User: The target is a SnoaL-like domain-containing protein.

Target sequence: MSNNLDIIRSLYKAFAIGDIPAVLAVFSPDMHWTEAEGGPYGGVFIGPDAVLENVFMKLCGEWNGFAAVPREFVADGSTVVALGEYSGSYKATGKSFKAPFAHVWKFEDGKVVSFHQYTDTVVHQRPLQA

Starting nanobody, numbered sequentially along the chain: QVQLQESGGGLVQPGGSLRLSCAASGSLSRFFVVGWYRQAPGKQRELVAAITGDDSTKYADSVKGRFTISRDNAKNTVYLQMNSLKPEDTAVYYCTAVDFRLFQYYWGQGTQVTVSS

The predicted pose of the binder on its target:
Amino acid sequence: MSNNLDIIRSLYKAFAIGDIPAVLAVFSPDMHWTEAEGGPYGGVFIGPDAVLENVFMKLCGEWNGFAAVPREFVADGSTVVALGEYSGSYKATGKSFKAPFAHVWKFEDGKVVSFHQYTDTVVHQRPLQA
Amino acid sequence: QVQLQESGGGLVQPGGSLRLSCAASGSLSRFFVVGWYRQAPGKQRELVAAITGDDSTKYADSVKGRFTISRDNAKNTVYLQMNSLKPEDTAVYYCTAVDFRLFQYYWGQGTQVTVSS
């Protein structure tokens, strides 16, 4: 069983209970986190602090009940792909969404060196509209 | 559940200093992120400074080099040392704690900082 796969499974469990320090601890200091272009937080963020500030804190501040729930994993070498579903409601509008995601995690020496979000950006953006 | 109370605001001349304090009614060590936001009249609330449980800090570009955030978990207090104050720093300053388990921010009621000659 891949050590990288076990790390990613544990990462999603930590995120689900709000254990953000545990999530950040698996990131390399200069890891690249890519939020899907066209989504609410689109861009590339470098390192755990940038991810905390530009993704996790914004999700917490702007959404009620935001969840990223994986249902399937594919692991090959240094790559783990998590497939699942986002859900939540946007605080400012009260509007909800569900969107499929694919998260591509890449590893070096047991640490995450990159993350890339693939999702339906139109569906994720829709609750933001009044 | 957690109550945050700011103090240390007031009127100060340009170039002066103030130290804001934020006392929490509960344990601040429960919150991975604590910080300060400010809101000037007619502006949106903006992040000023944040500090994590591992003491990493972040500052808005407009305050970098002039403001320092720190926390004392034993006293359940977070501080904002504000030096070289400018009229543009005039705002209500809010203490905040971020709860990722409950997916919400806790806010204080704010303290006024006015920088004027």
């Amino acid at each position: 069983m891949s050590n990288n796969l076990d790390i990613i499974r544990s990462l999603y469990k930590a995120f689900a209970i709000g254990d953000i320090p545990a999530v950040l601890a698996v990131f390399s200091p200069d890891m690249h986190w890519t939020e899907a272009e066209g989504g609410p937080y689109g861009g590339v963020f470098i390192g755990p602090d940038a991810v905390l500030e530009n993704v996790f804190m914004k999700l917490c501040g702007e959404w009620n009940g935001f969840a990223a729930v994986p249902r399937e994993f594919v692991a090959d070498g240094s790559t783990v792909v998590a497939l699942g579903e986002y859900s939540g409601s946007y605080k400012a509008t009260g509007k909800s969404f569900k969107a499929p995601f694919a998260h591509v995690w890449k590893f070096e020496d047991g640490k995450v060196v990159s993350f890339h979000q693939y999702t339906d950006t139109v569906v994720h953006q829709r609750p933001l509209q009044a | 559940q957690v109550q945050l109370q700011e103090s240390g605001g007031g009127l100060v001349q340009p170039g002066g200093s103030l130290r804001l304090s934020c006392a929490a009614s509960g344990s601040l060590s429960r919150f991975f992120v604590v910080g300060w936001y400010r809101q000037a009249p007619g502006k949106q609330r903006e992040l000023v400074a944040a500090i994590t449980g591992d003491d990493s800090t972040k500052y808005a570009d407009s305050v970098k080099g002039r403001f320092t955030i720190s926390r004392d978990n034993a006293k359940n207090t977070v501080y904002l040392q504000m030096n070289s104050l400018k009229p543009e720093d005039t705002a209500v300053y809010y203490c905040t704690a971020v709860d990722f388990r409950l997916f919400q921010y806790y806010w204080g009621q704010g303290t006024q900082v006015t920088v004027s000659s």

Expert: All structures and effects on binding here are a prediction model's estimates, and none has been measured.

User: What happens with F100→L and R101→T together, in the binder's CDR3?

Expert: The pair is predicted to bind much worse. In the starting design, which is the parent sequence, F100 lies against the target's G18, I20, L52, F56, M57 and C60, while R101 only grazes I17 and G18. The variant has no reliable placement. Losing the ring from that largely hydrophobic patch is a plausible cause, but this round cannot separate the swaps.

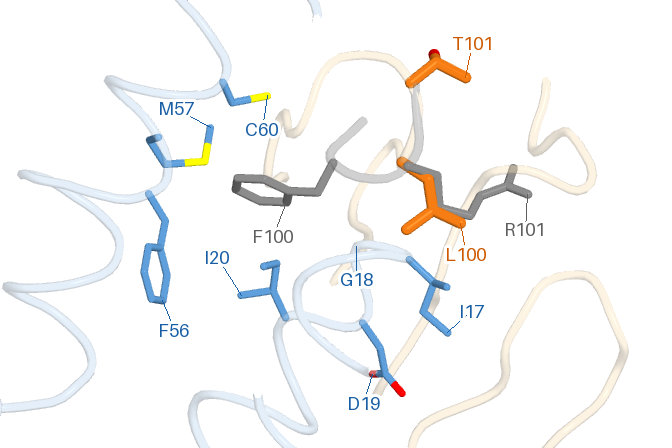
F100→L and R101→T near target I17, G18, I20, F56, M57 and C60, with old side chains gray, new ones orange and target residues blue. In every panel, a dashed line is a polar contact in that particular model; only those that persist from model to model count as bonds in the text.

User: And V33→I, in CDR1?

Expert: Predicted affinity falls sharply. V33 rests on the target's L52 and M57, and with isoleucine the model cannot settle on a complex. Both side chains are hydrophobic and beta-branched, so the extra carbon may simply not fit.

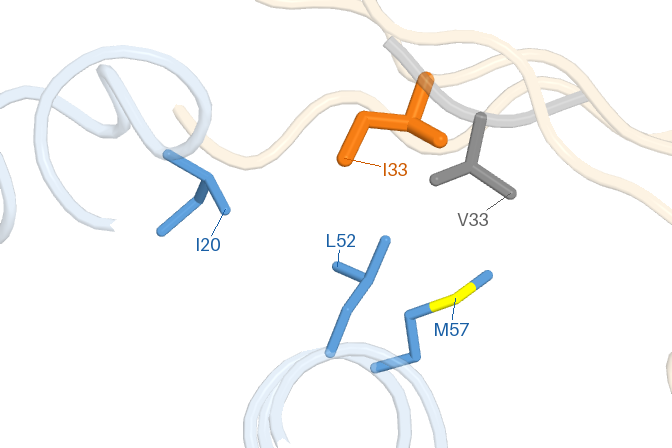
V33→I beside target I20, L52 and M57.

User: What does S56→G do in CDR2?

Expert: It is predicted to be neutral. The serine just brushes the target's D49, and glycine makes no lasting contact, so this hydroxyl seems to contribute little. The parent sequence keeps S56.

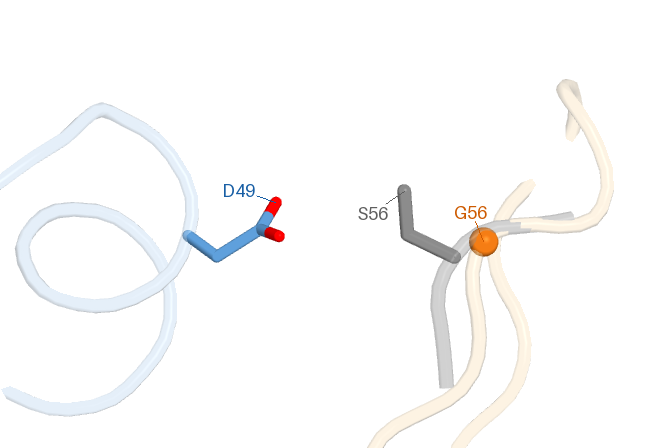
S56→G near target D49.

User: How about F100→M?

Expert: The calculation strongly disfavors it. The ring's contacts around the target's I20, L52 and F56 give way to an uncertain binding mode. Methionine is hydrophobic too, which suggests that the patch also needs phenylalanine's broad, rigid shape.

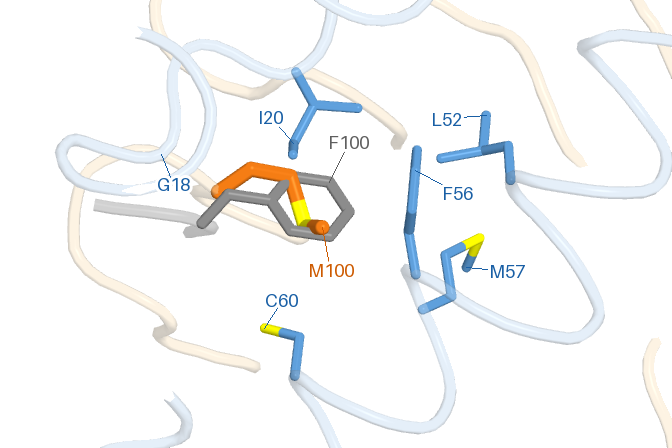
F100→M among target G18, I20, L52, F56, M57 and C60.

User: What about Y105→W, in CDR3?

Expert: It is predicted to be highly deleterious. Y105 hydrogen-bonds to the backbone of the target's M57 and leans on C60 and G61. Tryptophan yields no dependable pose, perhaps because its double ring is hard to accommodate so close to the target's helix.

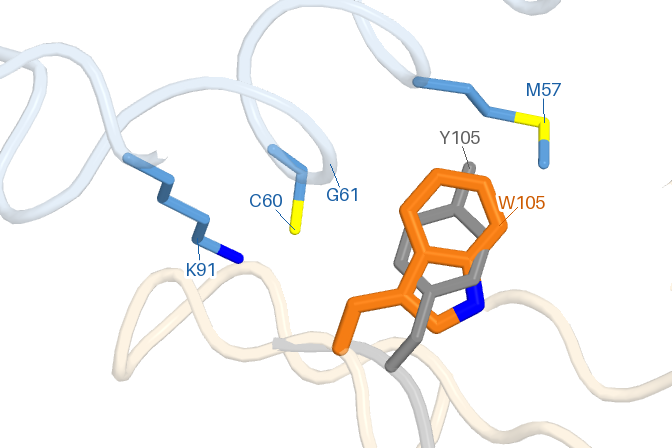
Y105→W near target M57, C60, G61 and K91.

User: How does F100→E fare?

Expert: This variant is predicted to bind far worse, and it cannot be positioned with any certainty. Glutamate would put a charge where the ring meets the target's I20, L52, F56 and M57, and burying it among those nonpolar side chains is probably costly.

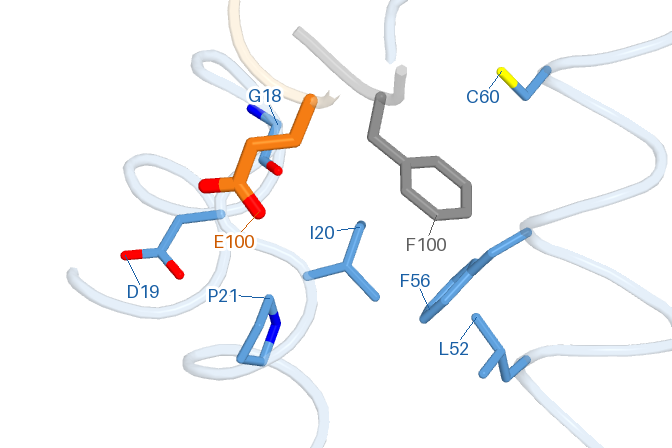
F100→E, laid onto the earlier design's pose, near target I20, P21, L52, F56 and C60.

User: And Y105→M?

Expert: Predicted affinity rises, and this becomes the parent sequence. Methionine keeps the contact with the target's G61 but gives up tyrosine's contact with C60 and its hydrogen bond to M57. Elsewhere, the binder's framework L47 now meets the target's E53. A slender, flexible side chain may let the nanobody sit more comfortably, and the hydrogen bond appears dispensable.

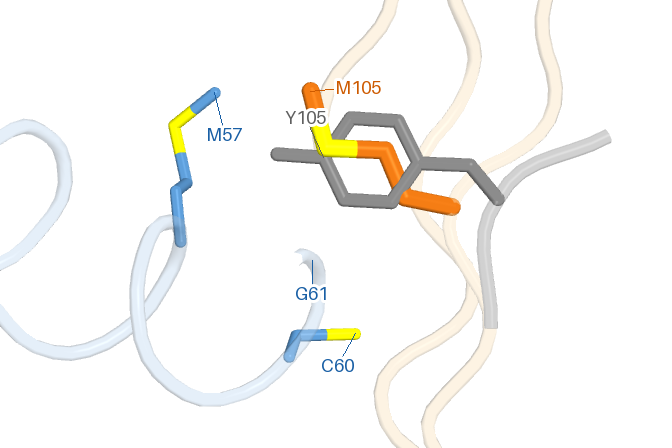
Y105→M beside target M57, C60 and G61.

User: What comes of Q104→E, next door?

Expert: Predicted affinity is essentially unchanged. Glutamine skims the target's C60, and glutamate skims both C60 and K91. An acid near a lysine might seem attractive, but no salt bridge appears. Q104 stays.

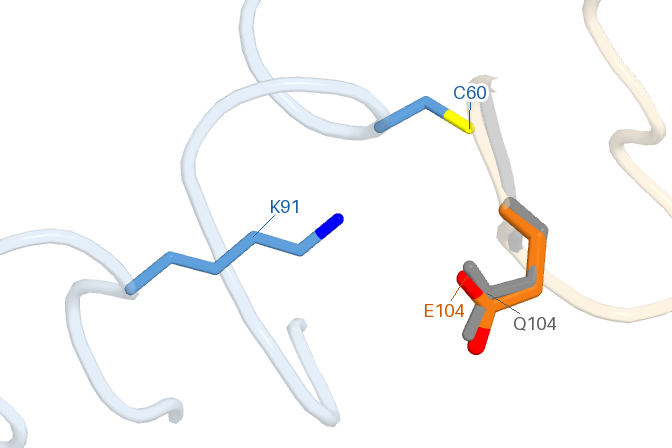
Q104→E near target C60 and K91.

User: What if the binder takes M105→L?

Expert: It is predicted to bind much worse. Methionine lies against the target's G61, whereas leucine leaves the complex poorly defined. Its branched shape may fit badly there, although tyrosine's earlier fit shows that bulk alone is not the explanation.

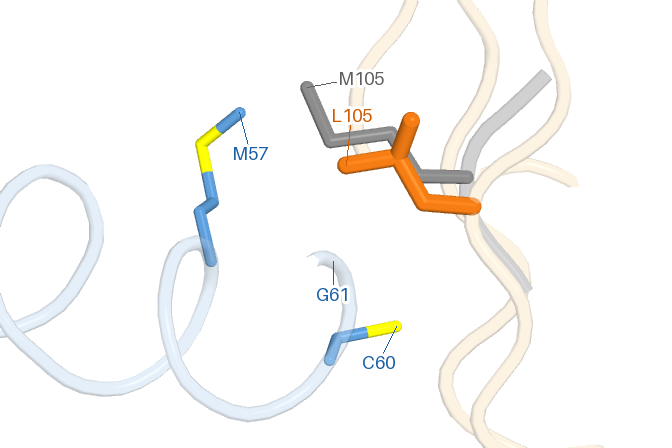
M105→L beside target M57, C60 and G61.

User: And D99→S, also in CDR3?

Expert: The swap is strongly disfavored by the calculation. Aspartate and serine both make only glancing contact with the target's C60, so the contacts don't explain this. D99 might help shape the loop that carries F100.

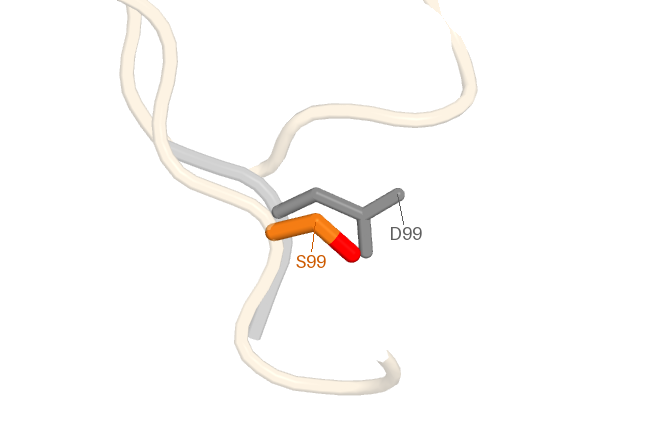
D99→S, with no target residue close enough to be drawn.

User: What about F32→Y in CDR1 together with K58→R in CDR2?

Expert: Together they are predicted to be beneficial, and both enter the parent sequence. F32 touches the target's I20, P21, L24 and L52, while tyrosine retains P21 and L52. Arginine preserves lysine's salt bridge to the target's E53 and also lies against D49 and E53. Its broad, positively charged tip plausibly suits these acidic residues, but neither swap is tested alone, so neither can take the credit.

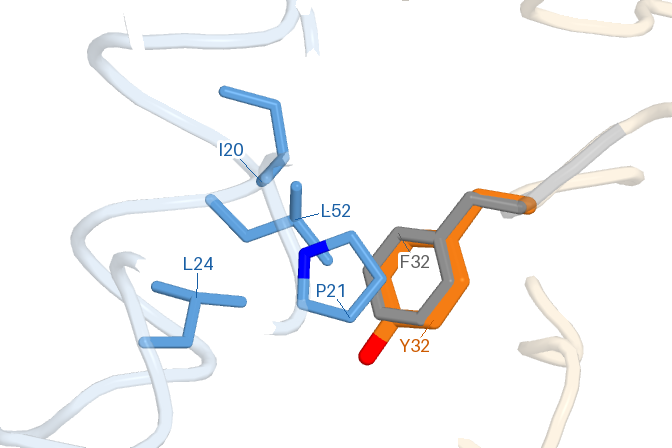
F32→Y beside target I20, P21, L24 and L52.

User: How does F100→Y compare?

Expert: Predicted affinity drops steeply. Phenylalanine fits against the target's G18, I20, L52, F56, M57 and C60, but tyrosine gives no trustworthy arrangement. The added hydroxyl probably lacks room or a polar partner, so an aromatic ring alone is not enough.

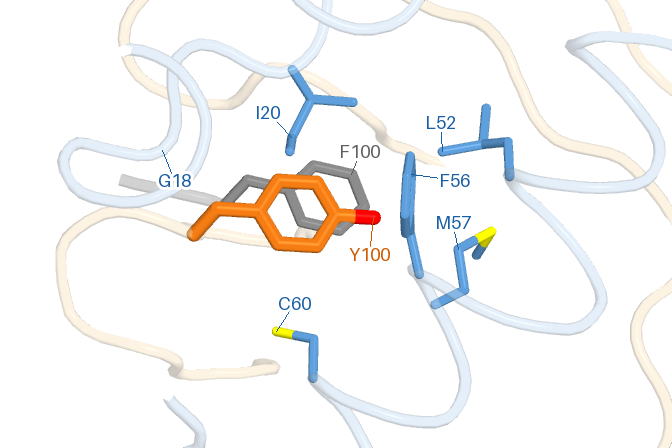
F100→Y among target G18, I20, L52, F56, M57 and C60.

User: What does F103→L do in CDR3?

Expert: It is predicted to be very deleterious. F103 covers the target's L59, C60, W63 and F66, and leucine trades all of these for G65. The smaller side chain seems unable to span this hydrophobic, partly aromatic surface.

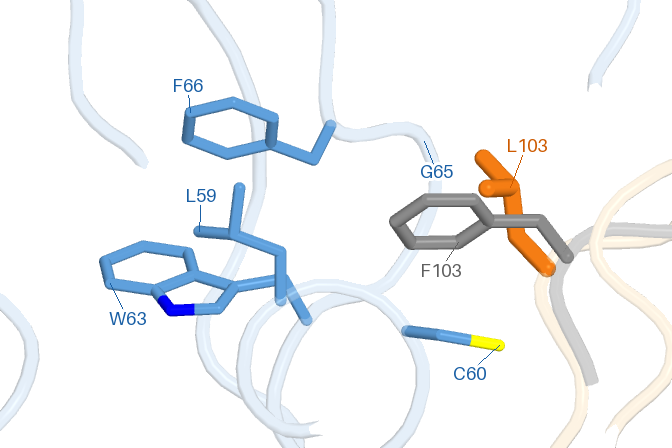
F103→L near target L59, C60, W63, G65 and F66.

User: And Q104→S?

Expert: The variant is predicted to bind worse. Glutamine lightly touches the target's C60 and K91, and serine reaches only C60. Since glutamate is tolerated, side-chain length may matter, though such faint contacts are thin evidence.

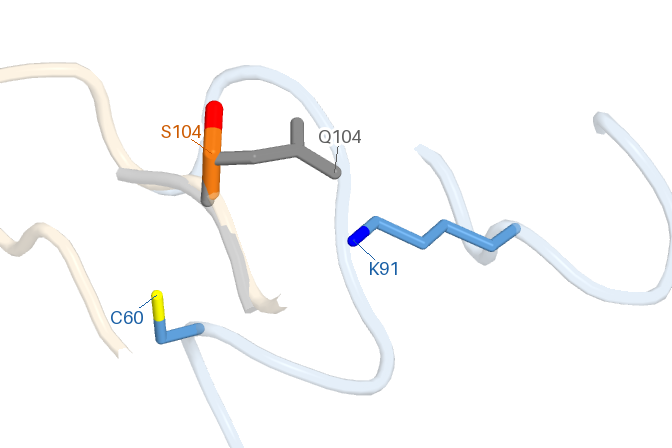
Q104→S near target C60 and K91.

User: What happens when R101→Q is combined with F103→L?

Expert: The calculation disfavors the pair by a wide margin. Glutamine settles against the target's G18, which arginine only grazes along with I17. Leucine again exchanges L59, C60, W63 and F66 for G65, and the binder's Y32 loses the target's L52. F103→L is very damaging by itself, so the effect of R101→Q remains unclear.

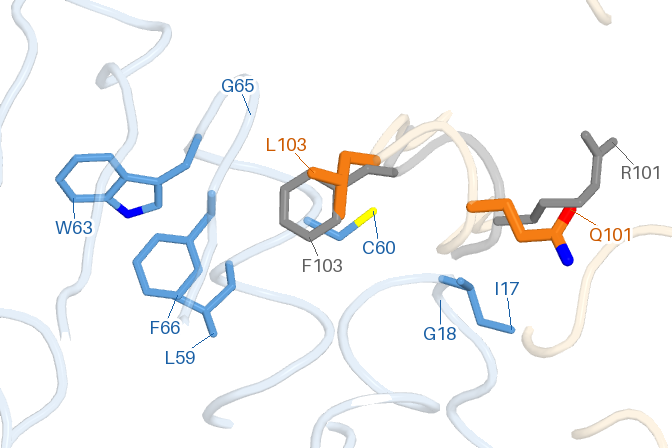
R101→Q and F103→L near target I17, G18, L59, C60, W63, G65 and F66.

User: How about T52→I, in CDR2?

Expert: It is predicted to bind better and joins the parent sequence. The binder's threonine hardly reaches the target's L52, whereas isoleucine nestles against it. Replacing a hydroxyl with more hydrocarbon likely suits that leucine. The binder's Y32 also gains the target's L24, while its V98 loses C60.

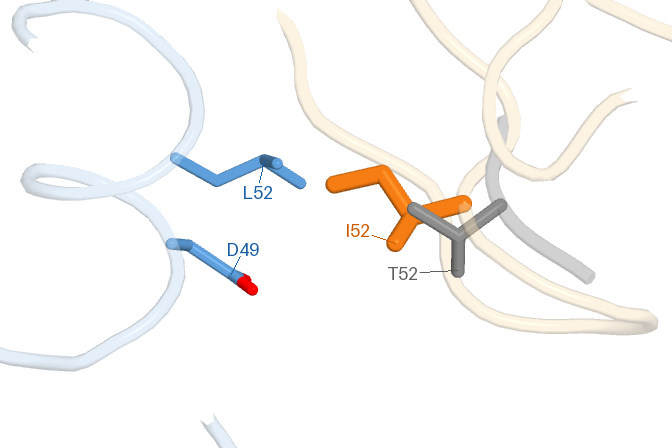
T52→I beside target D49 and L52.

User: And Q104→P?

Expert: Predicted affinity falls a long way. Glutamine has only light contact with the target's C60 and K91, yet proline leaves no convincing pose. Proline restricts the backbone and removes its amide hydrogen, which could distort CDR3 right beside F103 and M105.

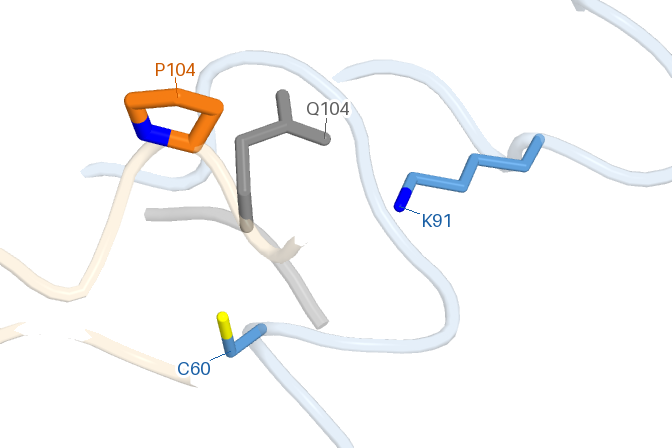
Q104→P near target C60 and K91.

User: Which design comes out best overall?

Expert: The one carrying F32→Y, T52→I, K58→R and Y105→M. It is predicted to bind far better than the starting nanobody, with a confidently modelled interface.

Final sequence: QVQLQESGGGLVQPGGSLRLSCAASGSLSRFYVVGWYRQAPGKQRELVAAIIGDDSTRYADSVKGRFTISRDNAKNTVYLQMNSLKPEDTAVYYCTAVDFRLFQMYWGQGTQVTVSS

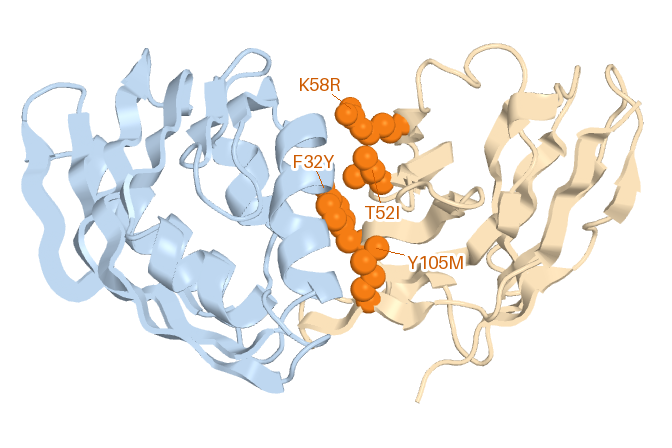
The whole final complex, with the target pale blue, the binder pale orange and side chains that differ from the start as orange spheres.

User: What does this target want from a binder?

Expert: The predictions favor close hydrophobic cover of its helices, with phenylalanine at binder positions 100 and 103. F100 fills the patch formed by the target's G18, I20, L52, F56, M57 and C60, and F103 covers L59, C60 and F66 in the final model.

Around them, the calculation favors an aromatic residue at binder position 32 against the target's P21, L24 and L52, a compact valine at 33 against L52 and M57, isoleucine at 52 against L52, and flexible methionine at 105 against G61. A positive side chain at 58 pairs with the target's E53, though arginine and Y32 are favored only as a pair. The framework contributes too, with the binder's Y37 on the target's M57 and its L47 on E53.

Glycine at binder position 56 and glutamate at 104 are predicted to be neutral. The predictions advise against methionine, glutamate or tyrosine at 100, leucine at 103, isoleucine at 33, and tryptophan or leucine at 105, so even conservative swaps can be costly. They also disfavor serine at 99 and serine or proline at 104, positions that hardly meet the target but may hold CDR3 in shape.